# Side-chain swaps in a nanobody against a bacterial cupin

The target is a bacterial cupin type-2 domain-containing protein.

Target sequence: MEIEELKNSIFDIGEKNDAYAQYFIGQSYLKALSTKQILIFNVTFEPGCRNNWHIHKANKGGGQILICVAGKGWYQEWGKEAQLLQPGDVVNIPADVKHWHGATKDSWFSHLAIDVPGENKSTEWCEPVVEDYEKL

Starting nanobody, numbered sequentially along the chain: QVQLQESGGGLVQAGGSLRLSCAASGIISRATIMAWYRQTPGKQRERIAIITYDGSTAYVDSVKGRFTISRDDAKNTMYLQMNSLIPEDTAVYYCNLIEIINGDFTHFWGRGTQVTVSS

Computed backbone of the complex, before any changes:
């Protein structure tokens, strides 16, 4: 999916996510959609952009929900095969599961990120996704 | 690692004012959301005010018009101005920061500061 097609999406892609590259490879964009009851953001990845392996930790509840809205992406849990994501796909990412997600090599990718309520939530960032991504 | 330190709590008469501060260190992302929560004994923590990195704010009805959240990004500090305090505002107030990194939410909490409003 090209940037021009993505700009016709019903969700604003927002501004560059200028977080330090130590947690991801490539460039992503972030737009707040709701911050009142539950945090909902639109997250957009340039082709090849993906986060490091990471874990959403919580004592109760927690994790994250992705709702894919444009382009093509990947989701992979540690020890499992990567899962292609397309518009309409929903990923329920449990707390305490090591995973990553991002765009395919040749497509922009956009998903909603929903912060699942929980207790003592944190994120453990792990290694970059290099060899596992190269195989896709 | 983000660390948060609240200050400014204490005892105040009904009708009075307090200003809470939350100083943050170790922030690595511009995409942060900051919030104030409060908790009374036996109840769940309640988010009462929130401010996003773009300056947007929201409040629960019980504090609208009396409390104002603000942030000073140069100092990595968030504030809660509390005016027209009533005894029902008595609670432990917690600072919350969410760092958004590549679409992921990482929560950090302060230790809390007691606010007591006497009648």
């Amino acid at each position: 999916m090209e940037i021009e097609e993505l700009k016709n999406s019903i969700f604003d892609i927002g501004e560059k996510n200028d977080a330090y590259a130590q947690y991801f490879i490539g460039q992503s964009y972030l737009k707040a959609l709701s911050t009142k009851q539950i945090l909902i953001f639109n997250v957009t990845f340039e082709p090849g952009c993906r986060n490091n392996w990471h874990i959403h930790k919580a004592n109760k509840g927690g994790g994250q929900i992705l709702i894919c809205v444009a382009g093509k992406g990947w989701y992979q849990e540690w020890g499992k095969e990567a899962q292609l994501l397309q518009p309409g796909d929903v990923v329920n990412i449990p707390a305490d599961v090591k995973h990553w997600h991002g765009a395919t090599k040749d497509s922009w990718f956009s998903h909603l990120a929903i912060d699942v309520p929980g207790e003592n939530k944190s994120t453990e960032w792990c290694e970059p996704v290099v060899e596992d991504y190269e195989k896709l | 690692q983000v660390q948060l330190q609240e200050s400014g709590g204490g005892l105040v008469q009904a009708g009075g004012s307090l200003r809470l501060s939350c100083a943050a260190s170790g922030i690595i992302s511009r995409a942060t959301i900051m919030a104030w929560y409060r908790q009374t004994p036996g109840k769940q923590r309640e988010r009462i005010a929130i401010i996003t990195y773009d300056g947007s704010t929201a409040y629960v009805d019980s504090v609208k018009g009396r409390f104002t959240i603000s942030r000073d990004d140069a100092k990595n500090t968030m504030y809660l101005q509390m005016n027209s305090l009533i005894p029902e505002d008595t609670a432990v107030y917690y600072c919350n920061l969410i760092e958004i990194i590549n679409g992921d939410f990482t929560h950090f909490w302060g230790r809390g500061t007691q606010v007591t409003v006497s009648s």

All structures and binding outcomes described here are computational predictions, and none has been measured.

Trial 1. With leucine in place of Thr106, in the binder's CDR3 loop, predicted binding to the target is essentially unaffected. Threonine lies against target Thr123 and hydrogen bonds to it. Leucine keeps the contact, gives up the bond and reaches target Trp125, which binder Ile101 no longer touches. The new nonpolar contact may roughly offset these losses, and the starting sequence remains the best design so far.

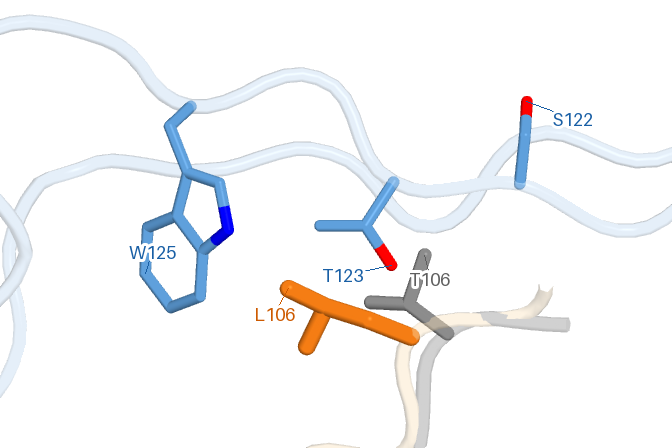
Leucine (orange) in place of binder Thr106 (gray), with target Ser122, Thr123 and Trp125 in blue. Here and below, any dashes link polar atoms that lie close in one sampled model; the text counts only contacts that most of the models share.

Trial 2. The predicted affinity with leucine in place of Gly103, in CDR3, falls far below that of the best design so far. The glycine backbone hydrogen bonds to target Gln64, whereas the leucine variant cannot be placed reliably on the target. The loop may need glycine's small size or backbone freedom here, although there are no new contacts to confirm this. Glycine stays.

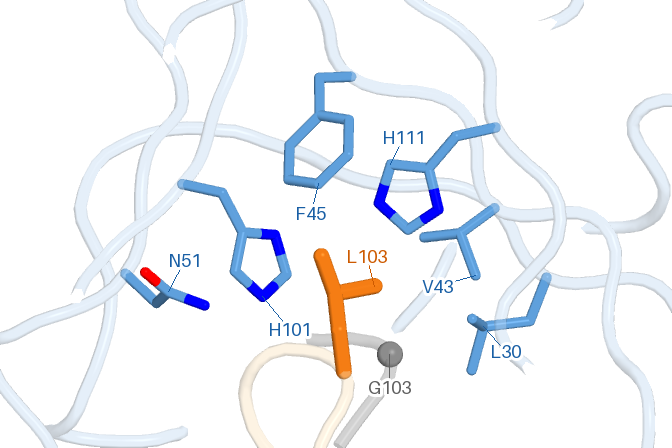
Leucine in place of binder Gly103, with target Val43, Phe45, His101 and His111.

Trial 3. The variant with valine in place of Ile101, in CDR3, is modelled to bind about as well as the best design so far. Valine meets the same aromatic target residues as isoleucine, namely Tyr23, Phe24 and Trp125, and the backbone of binder Asn102 gains a hydrogen bond to target Asn51. Either branched, nonpolar side chain appears to suit these rings. The swap is not carried forward.

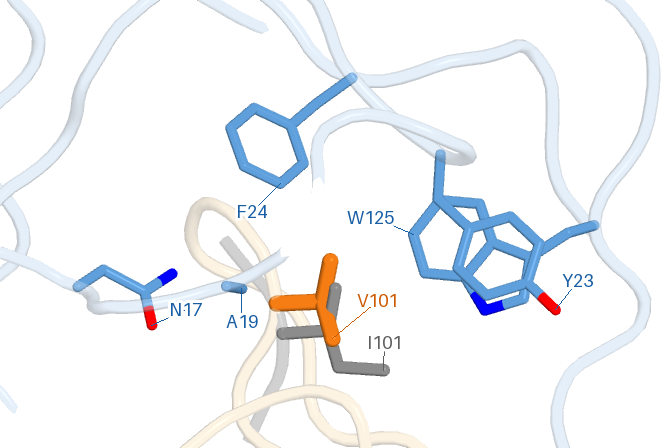
Valine in place of binder Ile101, with target Tyr23, Phe24 and Trp125.

Trial 4. With serine in place of Arg30 in CDR1, and valine in place of Asn102 and leucine in place of Thr106 in CDR3, predicted binding is worse. Arg30 forms a salt bridge with target Asp18, while serine finds no lasting contact. Val102 stays against target Phe24 and Asn51 and adds Phe45, but loses asparagine's hydrogen bond to target Ser28. Leu106 behaves as in trial 1, where it makes little difference. The lost polar interactions at positions 30 and 102 are therefore plausible causes, though their shares cannot be separated. None of the swaps is kept.

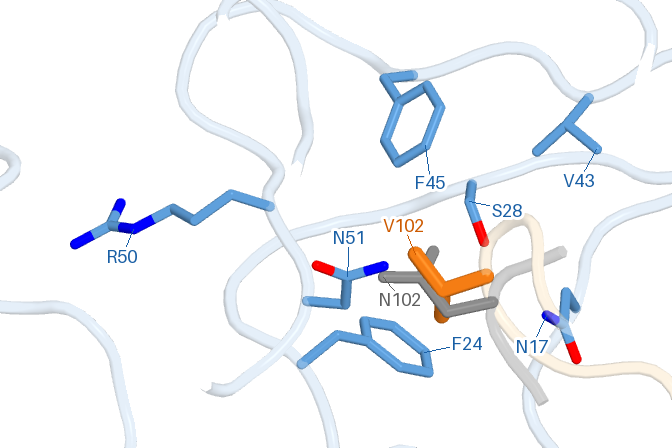
Valine in place of binder Asn102, with target Phe24, Ser28, Phe45 and Asn51.

Trial 5. The computed affinity with leucine in place of Ala31, in CDR1, improves on the best design so far. Alanine only grazes target Leu30, whereas leucine rests against both Leu30 and Glu15. Binder Arg30 moves its salt bridge from target Asp18 to Glu15, and Gln44 in the binder framework gains a hydrogen bond to target Glu119. The longer side chain probably covers nonpolar surface that alanine leaves open. Leu31 is carried forward.

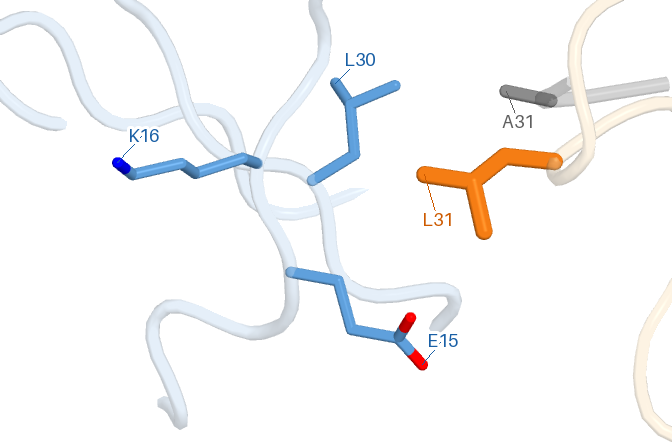
Leucine in place of binder Ala31, with target Glu15, Lys16 and Leu30.

Trial 6. Tyrosine in place of Phe105, in CDR3, is predicted to be detrimental to binding. Phenylalanine sits among target Leu39, Phe41, Gln64, Ala113, Ile114 and Asp115. Tyrosine adds hydrogen bonds to the backbone of target Phe41 and Ala113 but loses touch with Gln64 and Ile114, and binder Glu99 lets go of target Tyr20. The new bonds apparently do not repay the cost of fitting a hydroxyl into this largely nonpolar site. Phenylalanine is retained.

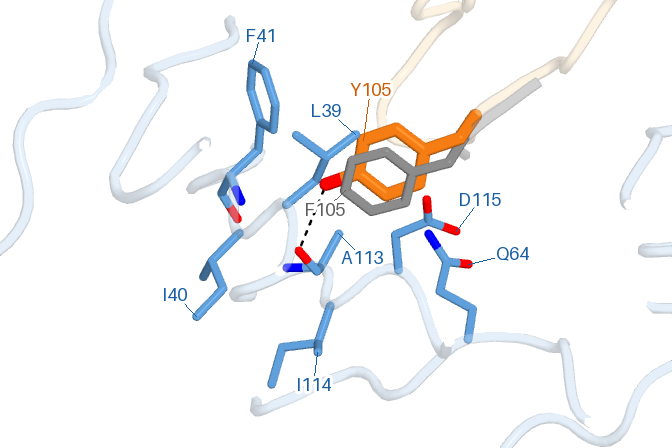
Tyrosine in place of binder Phe105, with target Leu39, Phe41, Ala113 and Ile114.

Trial 7. With lysine in place of Leu31, modelled binding is about the same. Lysine still lies against target Leu30 but no longer against Glu15, and binder Arg30 trades its salt bridge to target Glu15 for a backbone hydrogen bond to target Asp18. Lysine's hydrocarbon stem may stand in for leucine, which suggests that covering target Leu30 matters more than reaching Glu15. The best design so far keeps leucine.

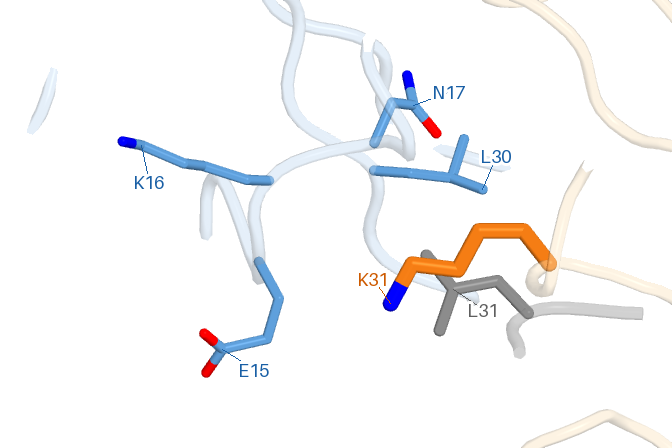
Lysine in place of binder Leu31, with target Glu15, Asn17 and Leu30.

Trial 8. The predicted affinity with isoleucine in place of Leu31 in CDR1, phenylalanine in place of Tyr53 in CDR2 and valine in place of Asp104 in CDR3 rises above that of the best design so far. Ile31 holds target Leu30 but not Glu15. Phe53 leans on target Ala32, whose backbone the tyrosine engages through a hydrogen bond. Val104 gives up aspartate's hydrogen bonds to target His54 and His56 and nestles against target Asn51, His54 and Trp125, while the backbone of binder Phe105 gains a bond to target Gln64. Burying fewer polar groups may help, but no single swap can be credited. All three are carried forward.

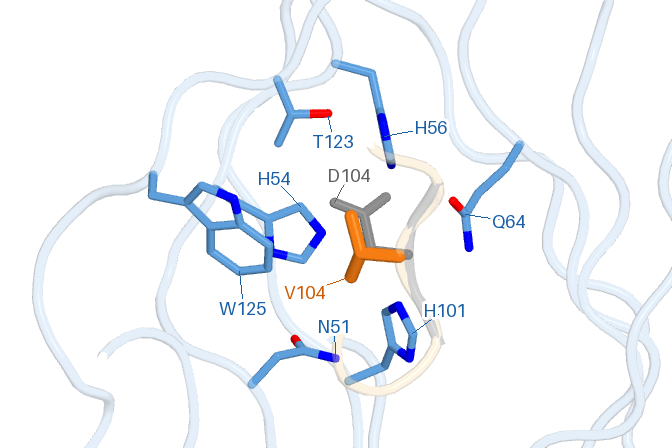
Valine in place of binder Asp104, with target Asn51, His54, His56 and Trp125.

Trial 9. The variant with arginine in place of Ile28 in CDR1, and leucine in place of Ile100 and lysine in place of Asn102 in CDR3, is expected to bind far more weakly. Arg28 makes fuller contact with target Tyr20 than isoleucine does. Leu100 keeps target Leu30 and Phe41 but loses a backbone hydrogen bond to target Asn17. Lys102 still bonds to target Ser28 and reaches the backbone of Gly26, yet it loses asparagine's contact with target Phe45 and its bond to the Asn51 backbone. A long, charged side chain may fit poorly at position 102, although the other swaps could contribute. All three are dropped.

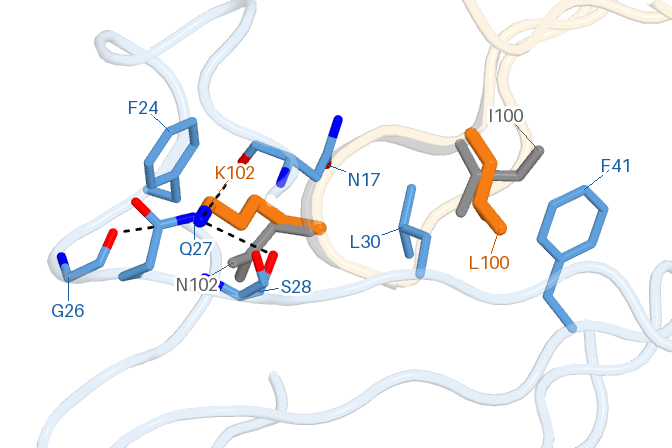
Lysine in place of binder Asn102 and leucine in place of binder Ile100, with target Phe24, Gly26, Ser28, Leu30 and Phe41.

Trial 10. With leucine in place of Ile31, predicted binding is better. Both residues touch target Leu30, and leucine also reaches target Asn17, while binder Ile33 loses contact with target Leu39. Leucine branches farther from the backbone, a shape that may fit this surface better. The result also implies that the gain in trial 8 comes from Phe53, Val104 or both. Leu31 is restored alongside them.

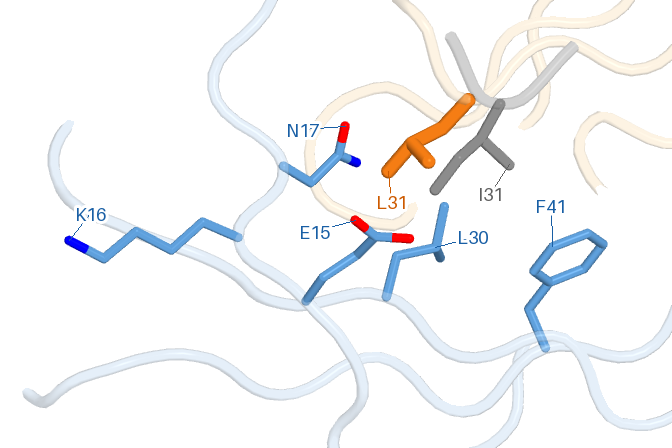
Leucine in place of binder Ile31, with target Glu15, Asn17, Leu30 and Phe41.

Trial 11. The modelled affinity with glutamine in place of Val104 declines sharply from the best design so far. Valine rests on target Asn51, His54 and Trp125. Glutamine leaves Asn51, keeps Trp125 and hydrogen bonds to target His54, His56 and His101, so the contacts alone do not explain the decline. One possibility is that pushing a longer polar group into this histidine cluster, and stripping away its water, costs more than the bonds return. Valine stays.

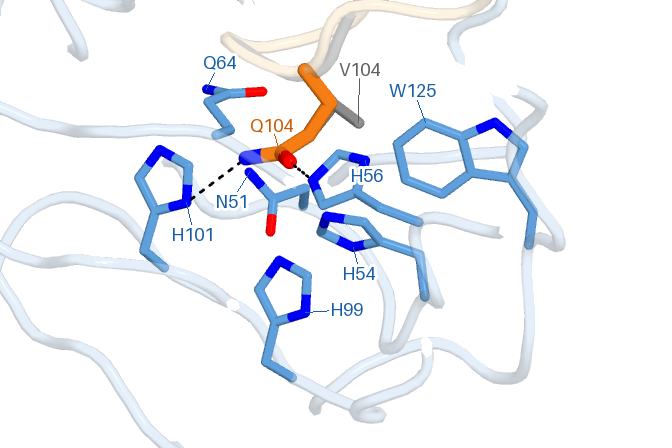
Glutamine in place of binder Val104, with target His54, His56, His101 and Trp125.

Trial 12. Lysine in place of Leu31 and phenylalanine in place of Ile33 in CDR1, together with isoleucine in place of Gly103, are predicted to be severely detrimental. Before the swaps, these positions engage target Asn17 and Leu30, Phe41, and Gln64, respectively. Afterward, no dependable bound arrangement emerges. Lysine is tolerated in trial 7 and a bulky residue at position 103 is not in trial 2, so Ile103 is the likeliest cause, though Phe33 cannot be excluded. The set is discarded.

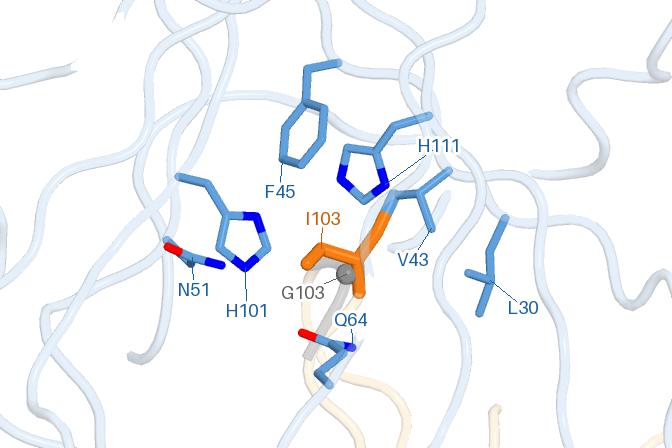
Isoleucine in place of binder Gly103, with target Val43, Phe45, Gln64, His101 and His111.

Trial 13. With serine in place of Thr52, in CDR2, computed binding is better. Threonine simply touches target Thr35, whereas serine also hydrogen bonds to it. Losing the methyl group may free the hydroxyl to turn toward its partner. Contacts shift elsewhere too and may share in the effect: binder Ile27, Leu31 and Ile33 gain target Tyr20, Phe41 and Thr35, respectively, while binder Leu31 and Ile100 lose their interactions with target Asn17. Ser52 is carried forward.

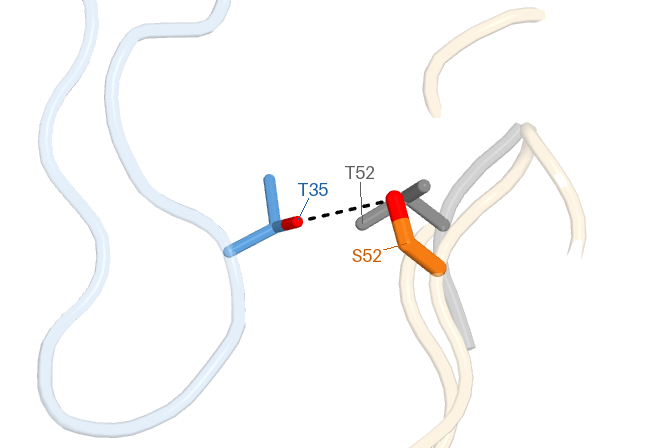
Serine in place of binder Thr52, with target Thr35.

Trial 14. The expected affinity with tyrosine in place of Ser29, in CDR1, is lower than that of the best design so far. Serine only brushes target Ala19 and Tyr20. Tyrosine settles on both and on target Leu30, but binder Leu31 loses its contacts with target Glu15, Leu30 and Phe41. The ring seems to displace a neighbor that serves this surface better. Serine is retained.

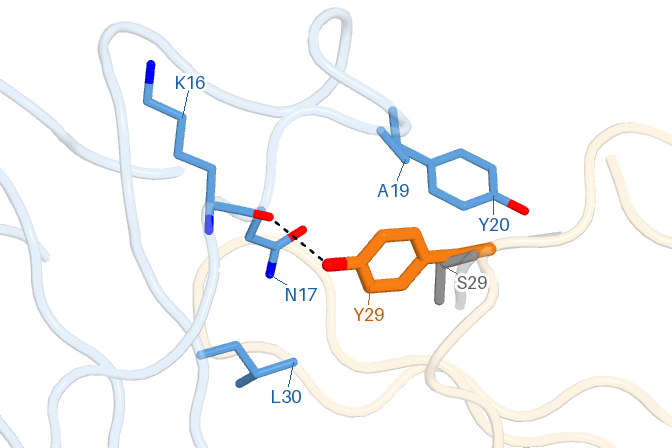
Tyrosine in place of binder Ser29, with target Ala19, Tyr20 and Leu30.

Trial 15. The variant with arginine in place of Asn102 is predicted to bind much more weakly. Asparagine fits against target Phe24, Phe45 and Asn51, and its side chain hydrogen bonds to target Ser28 and to both the side chain and backbone of Asn51. Arginine keeps the Ser28 bond and extends to target Cys49, but its side chain no longer touches Phe45 or bonds to Asn51. A compact, neutral amide appears to match this site, in keeping with trials 4 and 9. Asparagine stays.

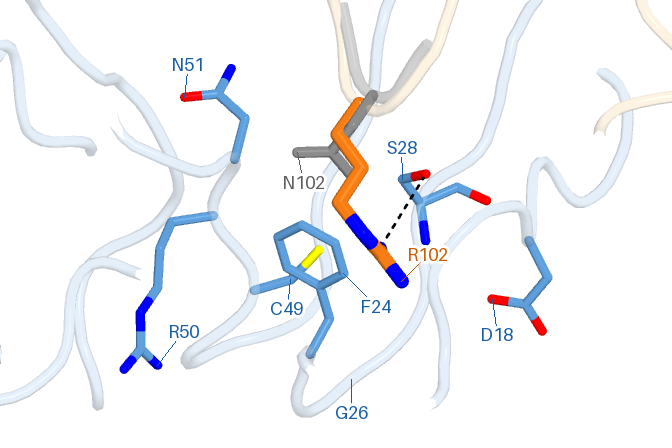
Arginine in place of binder Asn102, with target Phe24, Ser28, Cys49 and Asn51.

Trial 16. With valine in place of Gly103, predicted binding is far worse. The backbone hydrogen bond to target Gln64 survives, and valine adds contacts with target Val43, Phe45, His101 and His111. Elsewhere, binder Ile27 loses target Tyr20 and binder Leu31 loses target Glu15. Taken with trials 2 and 12, the added contacts probably reflect crowding or a strained loop. The swap is not kept.

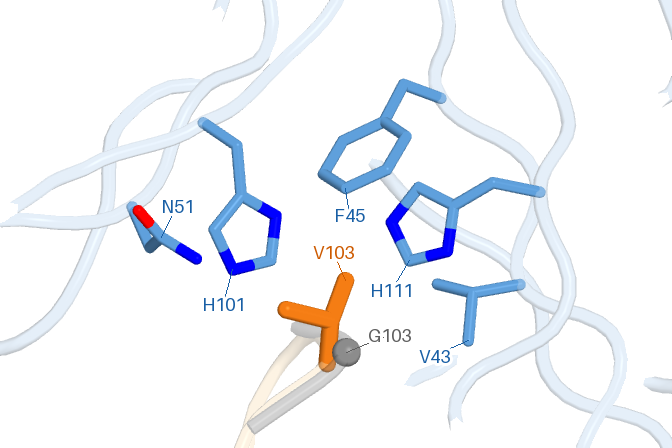
Valine in place of binder Gly103, with target Val43, Phe45, His101 and His111.

The best design overall comes from trial 13. It carries leucine in place of Ala31, serine in place of Thr52, phenylalanine in place of Tyr53 and valine in place of Asp104. It is predicted to bind far better than the starting nanobody, and its interface is modelled with confidence.

Final sequence: QVQLQESGGGLVQAGGSLRLSCAASGIISRLTIMAWYRQTPGKQRERIAIISFDGSTAYVDSVKGRFTISRDDAKNTMYLQMNSLIPEDTAVYYCNLIEIINGVFTHFWGRGTQVTVSS

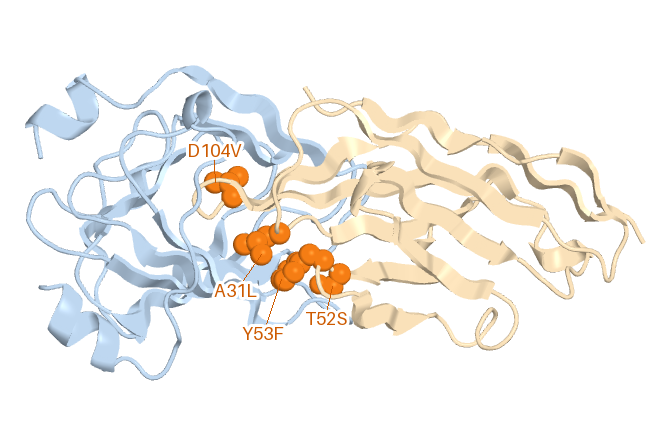
The whole final complex, with the target in pale blue, the binder in pale orange and the side chains that differ from the start as orange spheres.

The predictions favor a binder whose CDR3 carries most of the interface with closely fitted, mainly nonpolar side chains. Binder Ile100 covers target Leu30 and Phe41, isoleucine or valine at position 101 meets target Tyr23, Phe24 and Trp125, and binder Phe105 occupies the site around target Leu39, Phe41 and Ala113. Between them, the preferred binder residues are asparagine at 102, bonding to target Ser28 and Asn51, glycine at 103, and a small nonpolar residue such as valine at 104, beside target His54 and Trp125.

Outside CDR3, the predictions favor leucine at binder position 31 to cover target Leu30, with lysine comparable where tried, and serine at 52 to bond with target Thr35. Binder Phe53 is compatible with target Ala32, though its own contribution is not isolated. The swaps to avoid are bulky or branched residues at binder position 103, long cationic ones at 102, glutamine at 104, tyrosine at 105 and a large ring at 29. Against this target, added contacts and hydrogen bonds often accompany weaker predicted binding, so the size and polarity of a side chain appear to be the better guide.